Substitutions in a nanobody against a Vibrio acetyltransferase

Target, a Vibrio acetyltransferase: MTNFKHDEDQGRYQVEVAPNQWAHLDYSAQGEVLAITHTFVPDELRGQGCGKVLMETVLKDMEASGKKVKPICSYAVVYLQRQTQWQHLLAN

Starting nanobody, numbered sequentially: QLQLVESGGGLVQPGGSLRLSCEASGFSISRDDGGWYRQAPGKQRELVAFISYLGIEFYADSVKGRFTISRDNAKNTVYLQMNSLRPEDTAIYYCATERSGEGDDGTFEEYWGKGTPVTVSS

This is the structural model for those sequences.
Amino acid sequence: MTNFKHDEDQGRYQVEVAPNQWAHLDYSAQGEVLAITHTFVPDELRGQGCGKVLMETVLKDMEASGKKVKPICSYAVVYLQRQTQWQHLLAN
Amino acid sequence: QLQLVESGGGLVQPGGSLRLSCEASGFSISRDDGGWYRQAPGKQRELVAFISYLGIEFYADSVKGRFTISRDNAKNTVYLQMNSLRPEDTAIYYCATERSGEGDDGTFEEYWGKGTPVTVSS
């Protein structure tokens, strides 16, 4: 189970992508649609797949919460284009 | 030294316009996403407008139709055109950029400017 924190008031997920290493994802809520505007992985974790850990953890939680997703930032756009298992979450 | 420098802020009357500039130095923004954020006293920083390196734009509901984000990669600059300004737009405006990694790597090289104050008051 990946550790994460969700601050709904600020629209931020924080995910422990490695021991004591935290990434985050920001979104703007527009009703039941969550627009993903920012992702961040610490630079020292480059090349370790931590972006996938972040996105998979966040998308699972958004799905469980009954939300739809709109990718805005470039990483999220490319991720959701390539990861067809999540495309059912895409908002119009 | 790698940095973002905001300019164009100031004092303006309600209904006025300002154009903010965010110039990157020490790196190229051509493959970066850019955003403008603001923080009013006693409030948390909020996203105002965002533009991906592919040209996808996003605006907070409070500024839709009044603000326009744009980029000029040749000048290494992101802009925010602010029209029909209101007193509630008063804040320090910050520019930020980030670079998307490949595949499963996520986003890296996040940079923030020091901010440029905007005051909308008669």

All structures and binding effects here are predicted by computer, not measured.

True or false: T107S/E110R, in CDR3, is predicted to cost the starting nanobody some binding.

Result: False; it gains predicted binding, and both substitutions carry forward. Ser107 retains threonine's hydrogen bonds to target Thr39 and Val41. Arg110 still engages target His38 and adds a salt bridge to Asp26, which may outweigh repulsion from nearby Arg12, though neither substitution is tested alone.

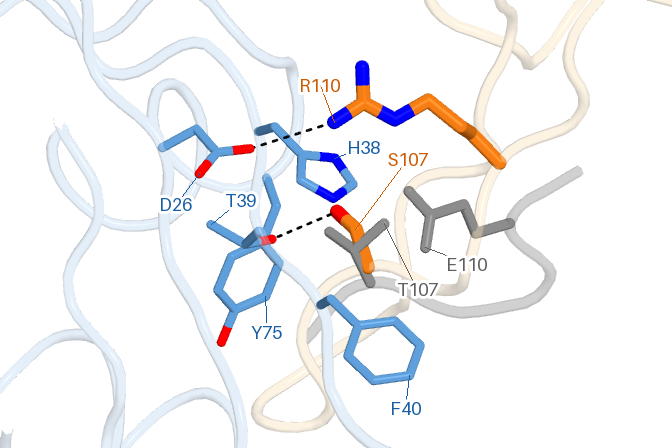
T107S/E110R near target Asp26, His38 and Thr39, with old side chains gray, new ones orange and target residues blue. In every panel, a dashed line is a polar contact in that particular model; only those that persist from model to model count as bonds in the text.

Is tighter or looser binding expected after G106P in CDR3?

Result: Neither, really, so glycine stays. Proline settles against target Thr39, Val41, Gly51 and Tyr75, which glycine only grazes. However, binder Asp104 loses backbone hydrogen bonds to target Gly51 and Lys52, perhaps cancelling the benefit.

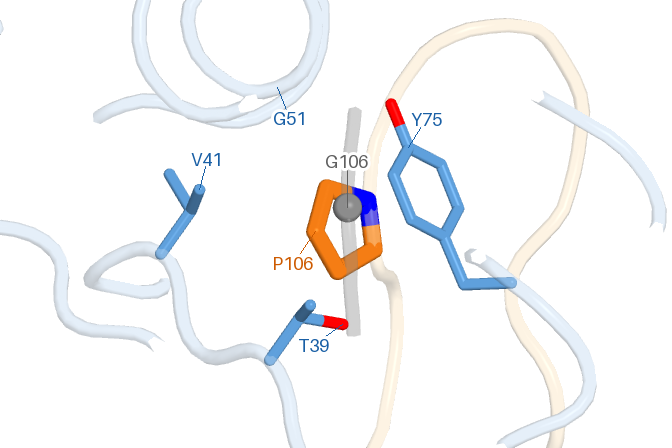
G106P among target Thr39, Val41, Gly51 and Tyr75.

Is modelled binding preserved, improved or reduced following S100Y/D104Y/D105F/S107R in CDR3?

Result: Reduced. Tyr100 gains packing against target Ser74, Tyr75 and Val78, but the other new residues give up hydrogen bonds to target Thr39, Val41, Gly47 and Cys50 through Lys52. Together, the bulky side chains may displace the loop.

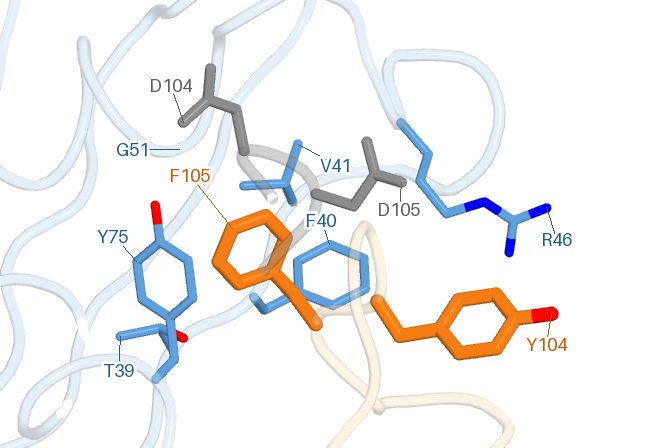
D104Y/D105F near target Val41, Arg46 and Tyr75, with the old binder overlaid on the new pose.

What consequence does S52W/D104Q/D105Q/F108V have for predicted binding?

Result: It becomes weaker. Trp52 in CDR2 gains a hydrogen bond to the backbone of target Ile72, but binder Asp33 and Tyr53 stop packing against target Ser74. In CDR3, the glutamines lose the aspartates' hydrogen bonds, and Val108 lacks phenylalanine's contact with target Arg46.

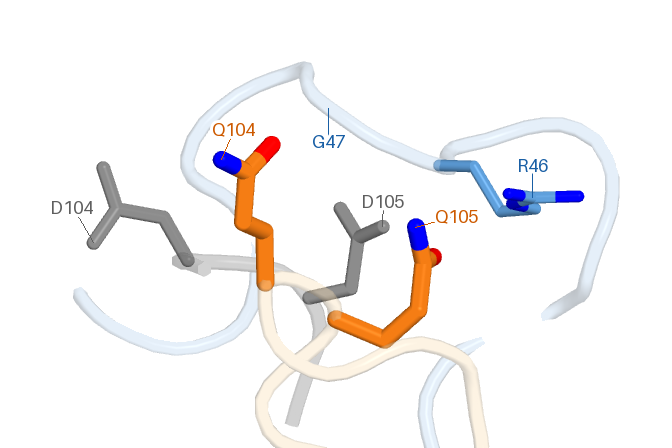
D104Q/D105Q with target Arg46 and Gly47.

Is the G103A/R110S variant expected to bind worse than the best design so far?

Result: Yes. Ala103 keeps glycine's backbone hydrogen bond to target Tyr75. The likelier cause is Ser110, which seems too short to maintain arginine's links to target Asp26 and His38.

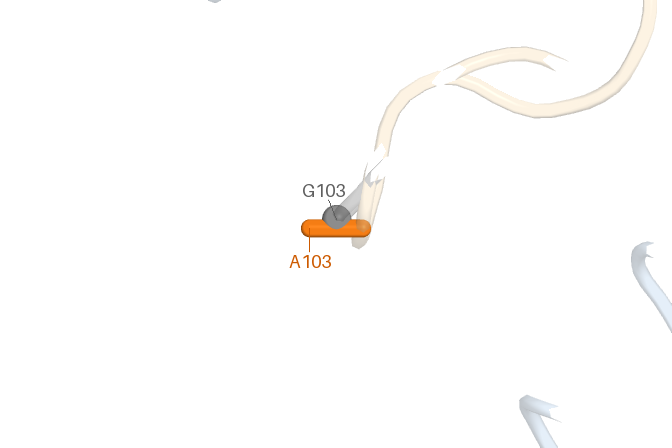
G103A, with no target residue close enough to draw.

Pick the word for the F58Q variant's computed binding: stronger or weaker?

Result: Much weaker. Phe58 in CDR2 rests against target Ser28, Gln30, Ala35 and Ile72, a patch that polar glutamine probably covers poorly. The variant cannot be placed reliably, so its contacts are unknown.

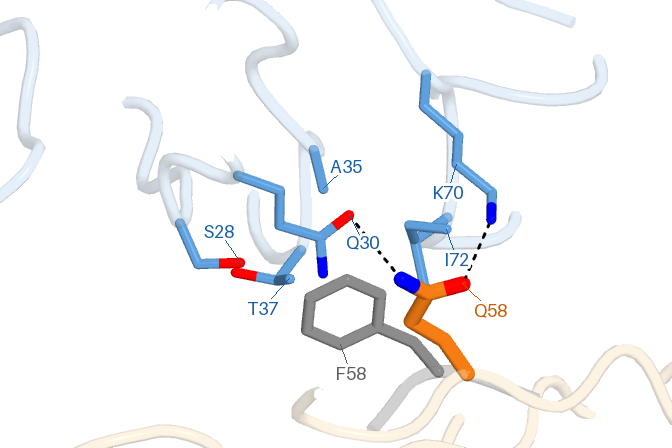
F58Q with target Ser28, Gln30, Ala35 and Ile72.

True or false: I56N/D104Q would lower predicted binding.

Result: False; it is about the same, and neither substitution is kept. Asn56 in CDR2 largely loses isoleucine's contact with target Val77, while binder Leu54 gains one with Ser74. Gln104 preserves most of aspartate's backbone bonding, which needs no particular side chain.

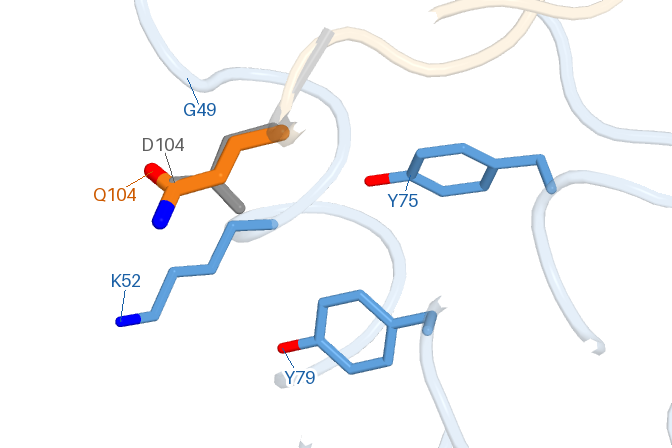
D104Q beside target Gly49 and Lys52.

Tighter or looser modelled binding after I56W/E98N/G101F/S107N?

Result: Looser. Trp56 adds contact with target Ser74, and Asn98 a hydrogen bond to Thr37. Against that, Asn107 loses the backbone pairing with target Val41, and binder Phe58 slips off target Ser28 and Gln30. No single substitution can be blamed.

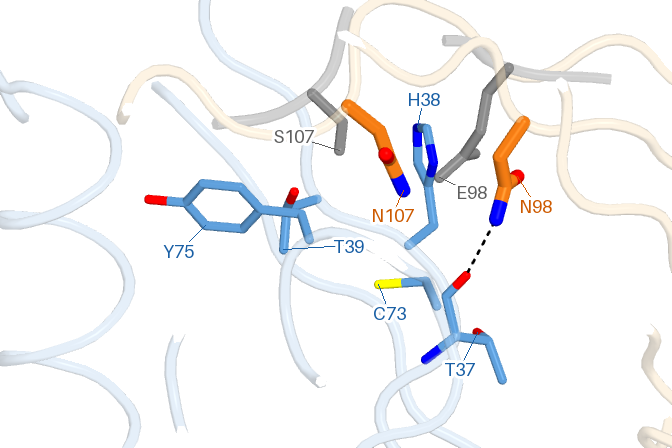
E98N/S107N near target Thr37, His38 and Thr39.

Following D33T/F58Y, is predicted binding preserved, improved or reduced?

Result: Greatly reduced, with no dependable model of the complex. The pair alters both the CDR1 aspartate that hydrogen-bonds to target Ser74 and the ring lying against target Ala35 and Ile72. Either change could be responsible.

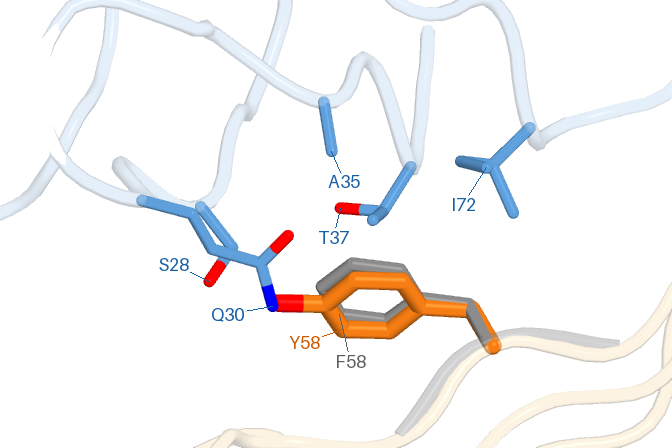
F58Y overlaid on the earlier design's pose, near target Gln30, Ala35 and Ile72.

What does S52N/G103P/G106P/E109K do to computed binding?

Result: Essentially nothing, so the variant is set aside. Asn52 gains a hydrogen bond to target Ile72. Pro103 occupies the target surface around Thr39, Val41 and Tyr75, leaving Pro106 with little contact, and Lys109 is as disengaged as the glutamate was. Lost packing on target Val77 and His38 may offset the gains.

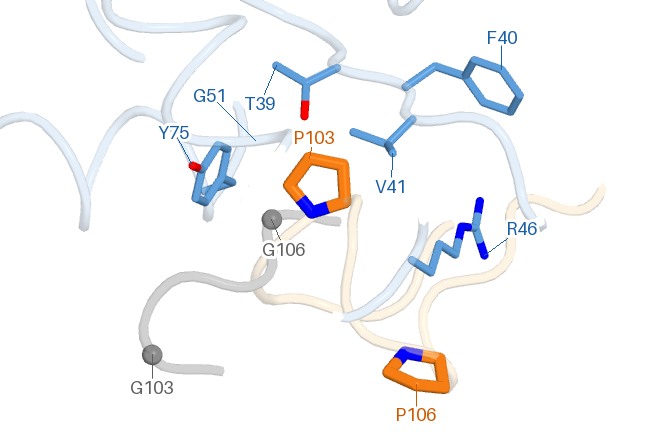
G103P/G106P near target Val41, Arg46 and Tyr75, with the old binder overlaid on the new pose.

Is the nanobody predicted to bind worse after G101R/G103P/G106P/F108G than the best design so far?

Result: No, it is predicted to bind better, and all four CDR3 substitutions carry forward. Pro106 nestles against target Thr39, Phe40, Val41, Gly51 and Tyr75, while Pro103 trades a hydrogen bond to Tyr75 for contact with target Arg82. Arg101 takes over Phe108's packing against target Arg46. The prolines may stiffen the loop helpfully, although G106P alone was neutral.

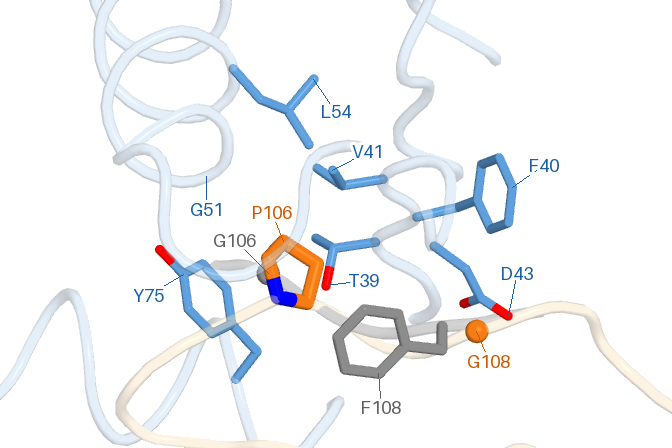
G106P/F108G among target Thr39, Phe40, Val41 and Tyr75.

Which word fits the F58D variant's expected binding: stronger or weaker?

Result: Weaker. Asp58 forms a salt bridge with target Lys70 and still touches Ile72, but loses Gln30 and Ala35. The charge pair apparently cannot replace the ring's broad contact.

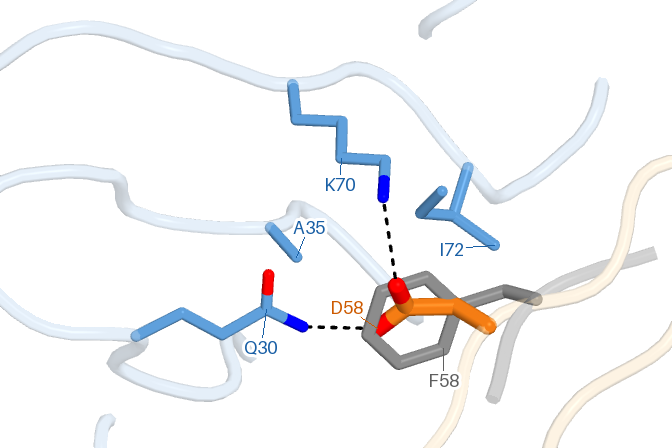
F58D with target Gln30, Ala35, Lys70 and Ile72.

True or false: R101S would cost the binder some modelled binding.

Result: True. Serine gives up arginine's packing against target Arg46, and binder Glu102 and Asp105 lose contacts too. The long side chain seems worth having despite the like charges.

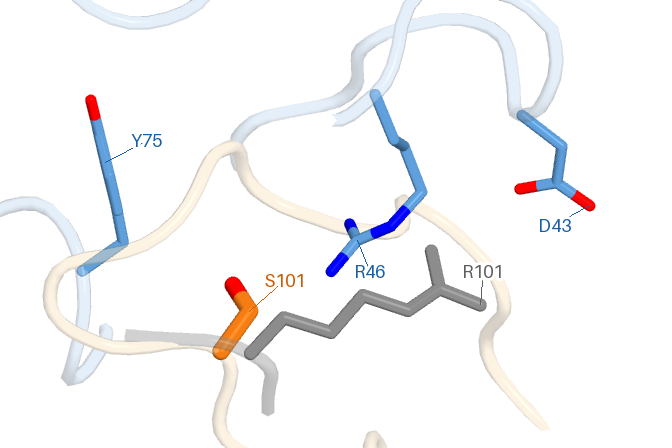
R101S near target Asp43, Arg46 and Tyr75.

Is predicted binding tighter or looser after E109M in CDR3?

Result: Looser. Glu109 now lies against target Phe40, which methionine scarcely reaches. That loss may explain the outcome, even though binder Arg110 gains a hydrogen bond to target His38.

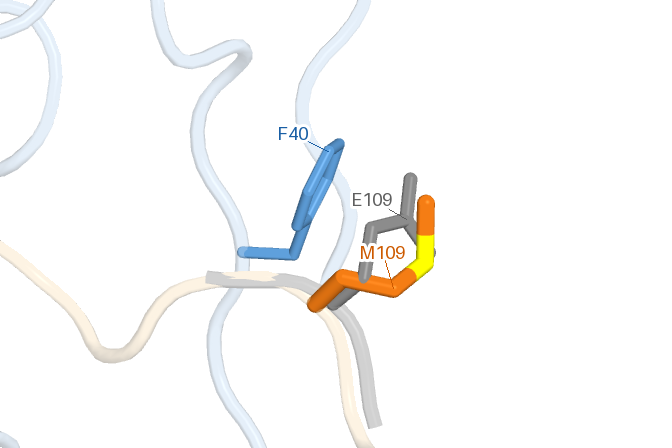
E109M beside target Phe40.

Does S52N, in CDR2, preserve, improve or reduce computed binding?

Result: It improves it, and Asn52 is kept. Serine has no steady contact here, whereas the longer amide hydrogen-bonds to the backbone of target Ile72 and rests against Ser74. Binder Arg110 also regains its hydrogen bond to target His38.

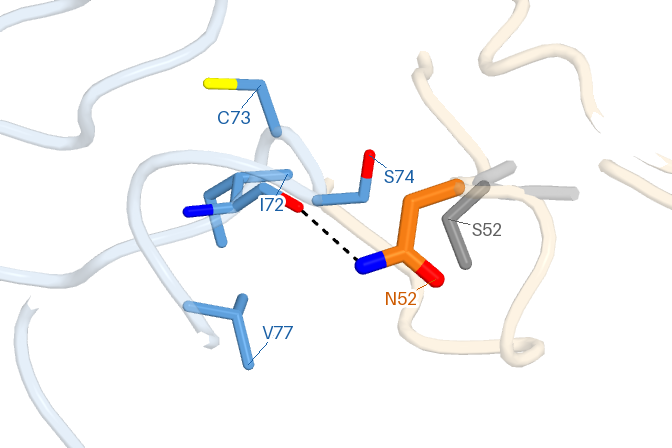
S52N with target Ile72, Cys73, Ser74 and Val77.

What consequence is E102S, in CDR3, expected to have for binding?

Result: Predicted binding weakens. Glu102 lies along the target helix at Ser74, Tyr75 and Val78, and serine appears too short to do so. A new salt bridge from binder Asp104 to target Arg82 does not compensate.

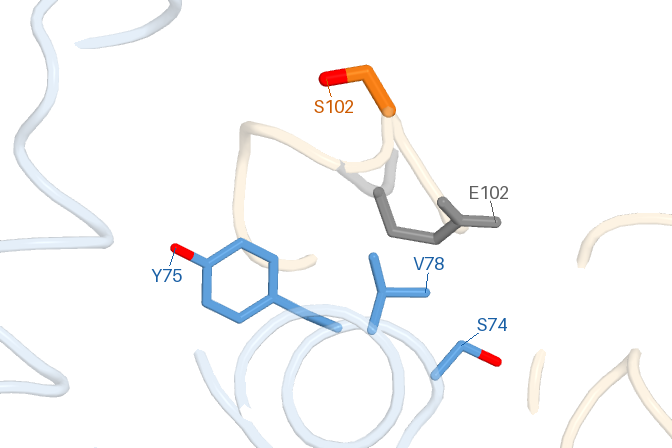
E102S near target Ser74, Tyr75 and Val78.

Does D33G/N52R/Y53R/S100T give a worse predicted binder than the best design so far?

Result: Yes, far worse, and its position on the target is uncertain. All four replaced residues contact target Ser74, so disrupting that cluster is a plausible cause.

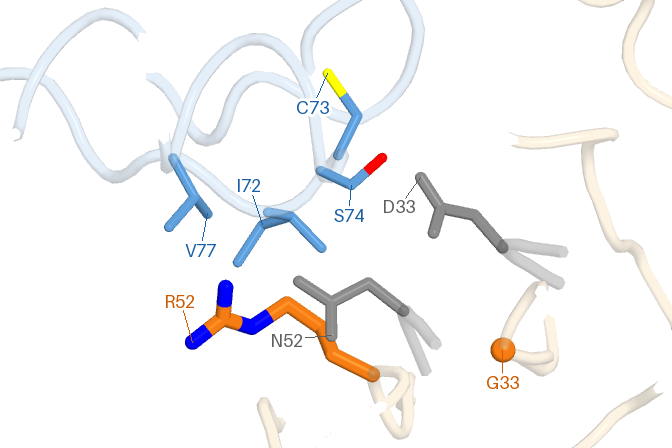
D33G/N52R with target Ile72, Ser74 and Val77.

Stronger or weaker: which describes modelled binding after N52I/F58W/E102S/D105E?

Result: Much weaker. Ile52 cannot make asparagine's hydrogen bond to target Ile72, Trp58 exchanges target Ser28 and Ala35 for Lys70, and Ser102 leaves the helix. Glu105 keeps the bond to target Gly47, but binder Tyr59 and Asp61 lose theirs to Gln30.

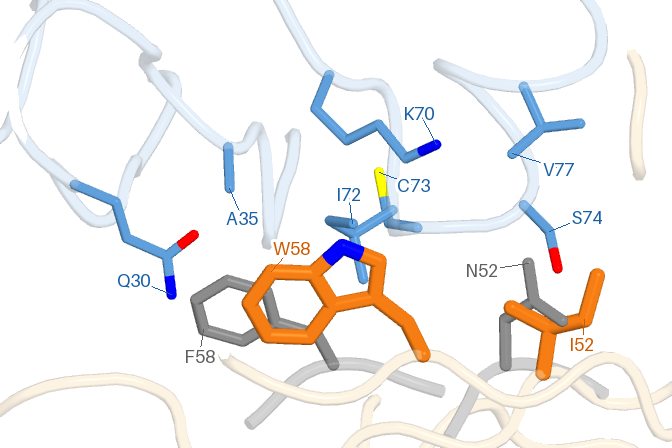
N52I/F58W near target Gln30, Lys70, Ile72 and Ser74.

True or false: F50H/N52Q/E102I/P106Q is predicted to sacrifice binding.

Result: True, and by a large margin. Gln52 keeps the hydrogen bond to target Ile72, but every substitution sheds packing on the target: His50 loses Cys73, Gln52 loses Ser74, Ile102 loses Tyr75, and Gln106 loses Thr39, Phe40 and Gly51. The losses probably add up.

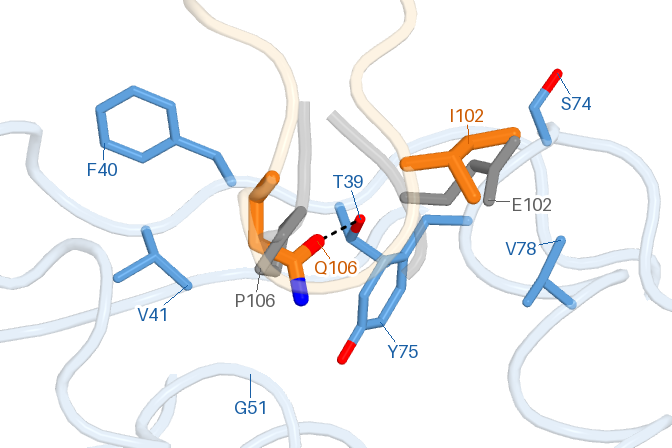
E102I/P106Q among target Val41, Ser74, Tyr75 and Val78.

The best design overall carries S52N/G101R/G103P/G106P/T107S/F108G/E110R. It is predicted to bind far better than the start, with moderate confidence in the modelled interface.

Its sequence: QLQLVESGGGLVQPGGSLRLSCEASGFSISRDDGGWYRQAPGKQRELVAFINYLGIEFYADSVKGRFTISRDNAKNTVYLQMNSLRPEDTAIYYCATERSREPDDPSGERYWGKGTPVTVSS

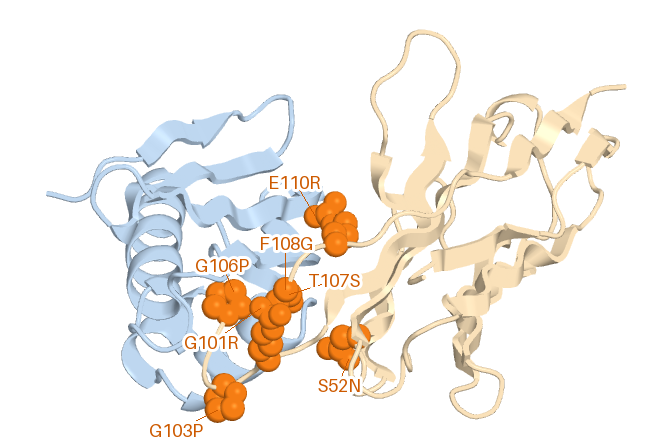
The whole final complex, with the target pale blue, the binder pale orange and side chains that differ from the start as orange spheres.

Against this target, the predictions favor phenylalanine at binder position 58, covering target Ala35 and Ile72, and asparagine at 52, reaching the backbone of Ile72. They also favor keeping binder Asp33, Phe50 and Tyr53 around target Cys73 and Ser74, though that evidence comes only from combined substitutions.

In CDR3, they favor long side chains: Arg101 against target Arg46, Glu102 along the helix, Glu109 on target Phe40, and probably Arg110 at target Asp26 and His38. Pro103 and Pro106 are favored as part of a set with Arg101 and Gly108. They disfavor glutamine or aspartate at 58, shortening 101 or 102 to serine, crowding the loop with several bulky residues, and giving up broad packing for an isolated salt bridge.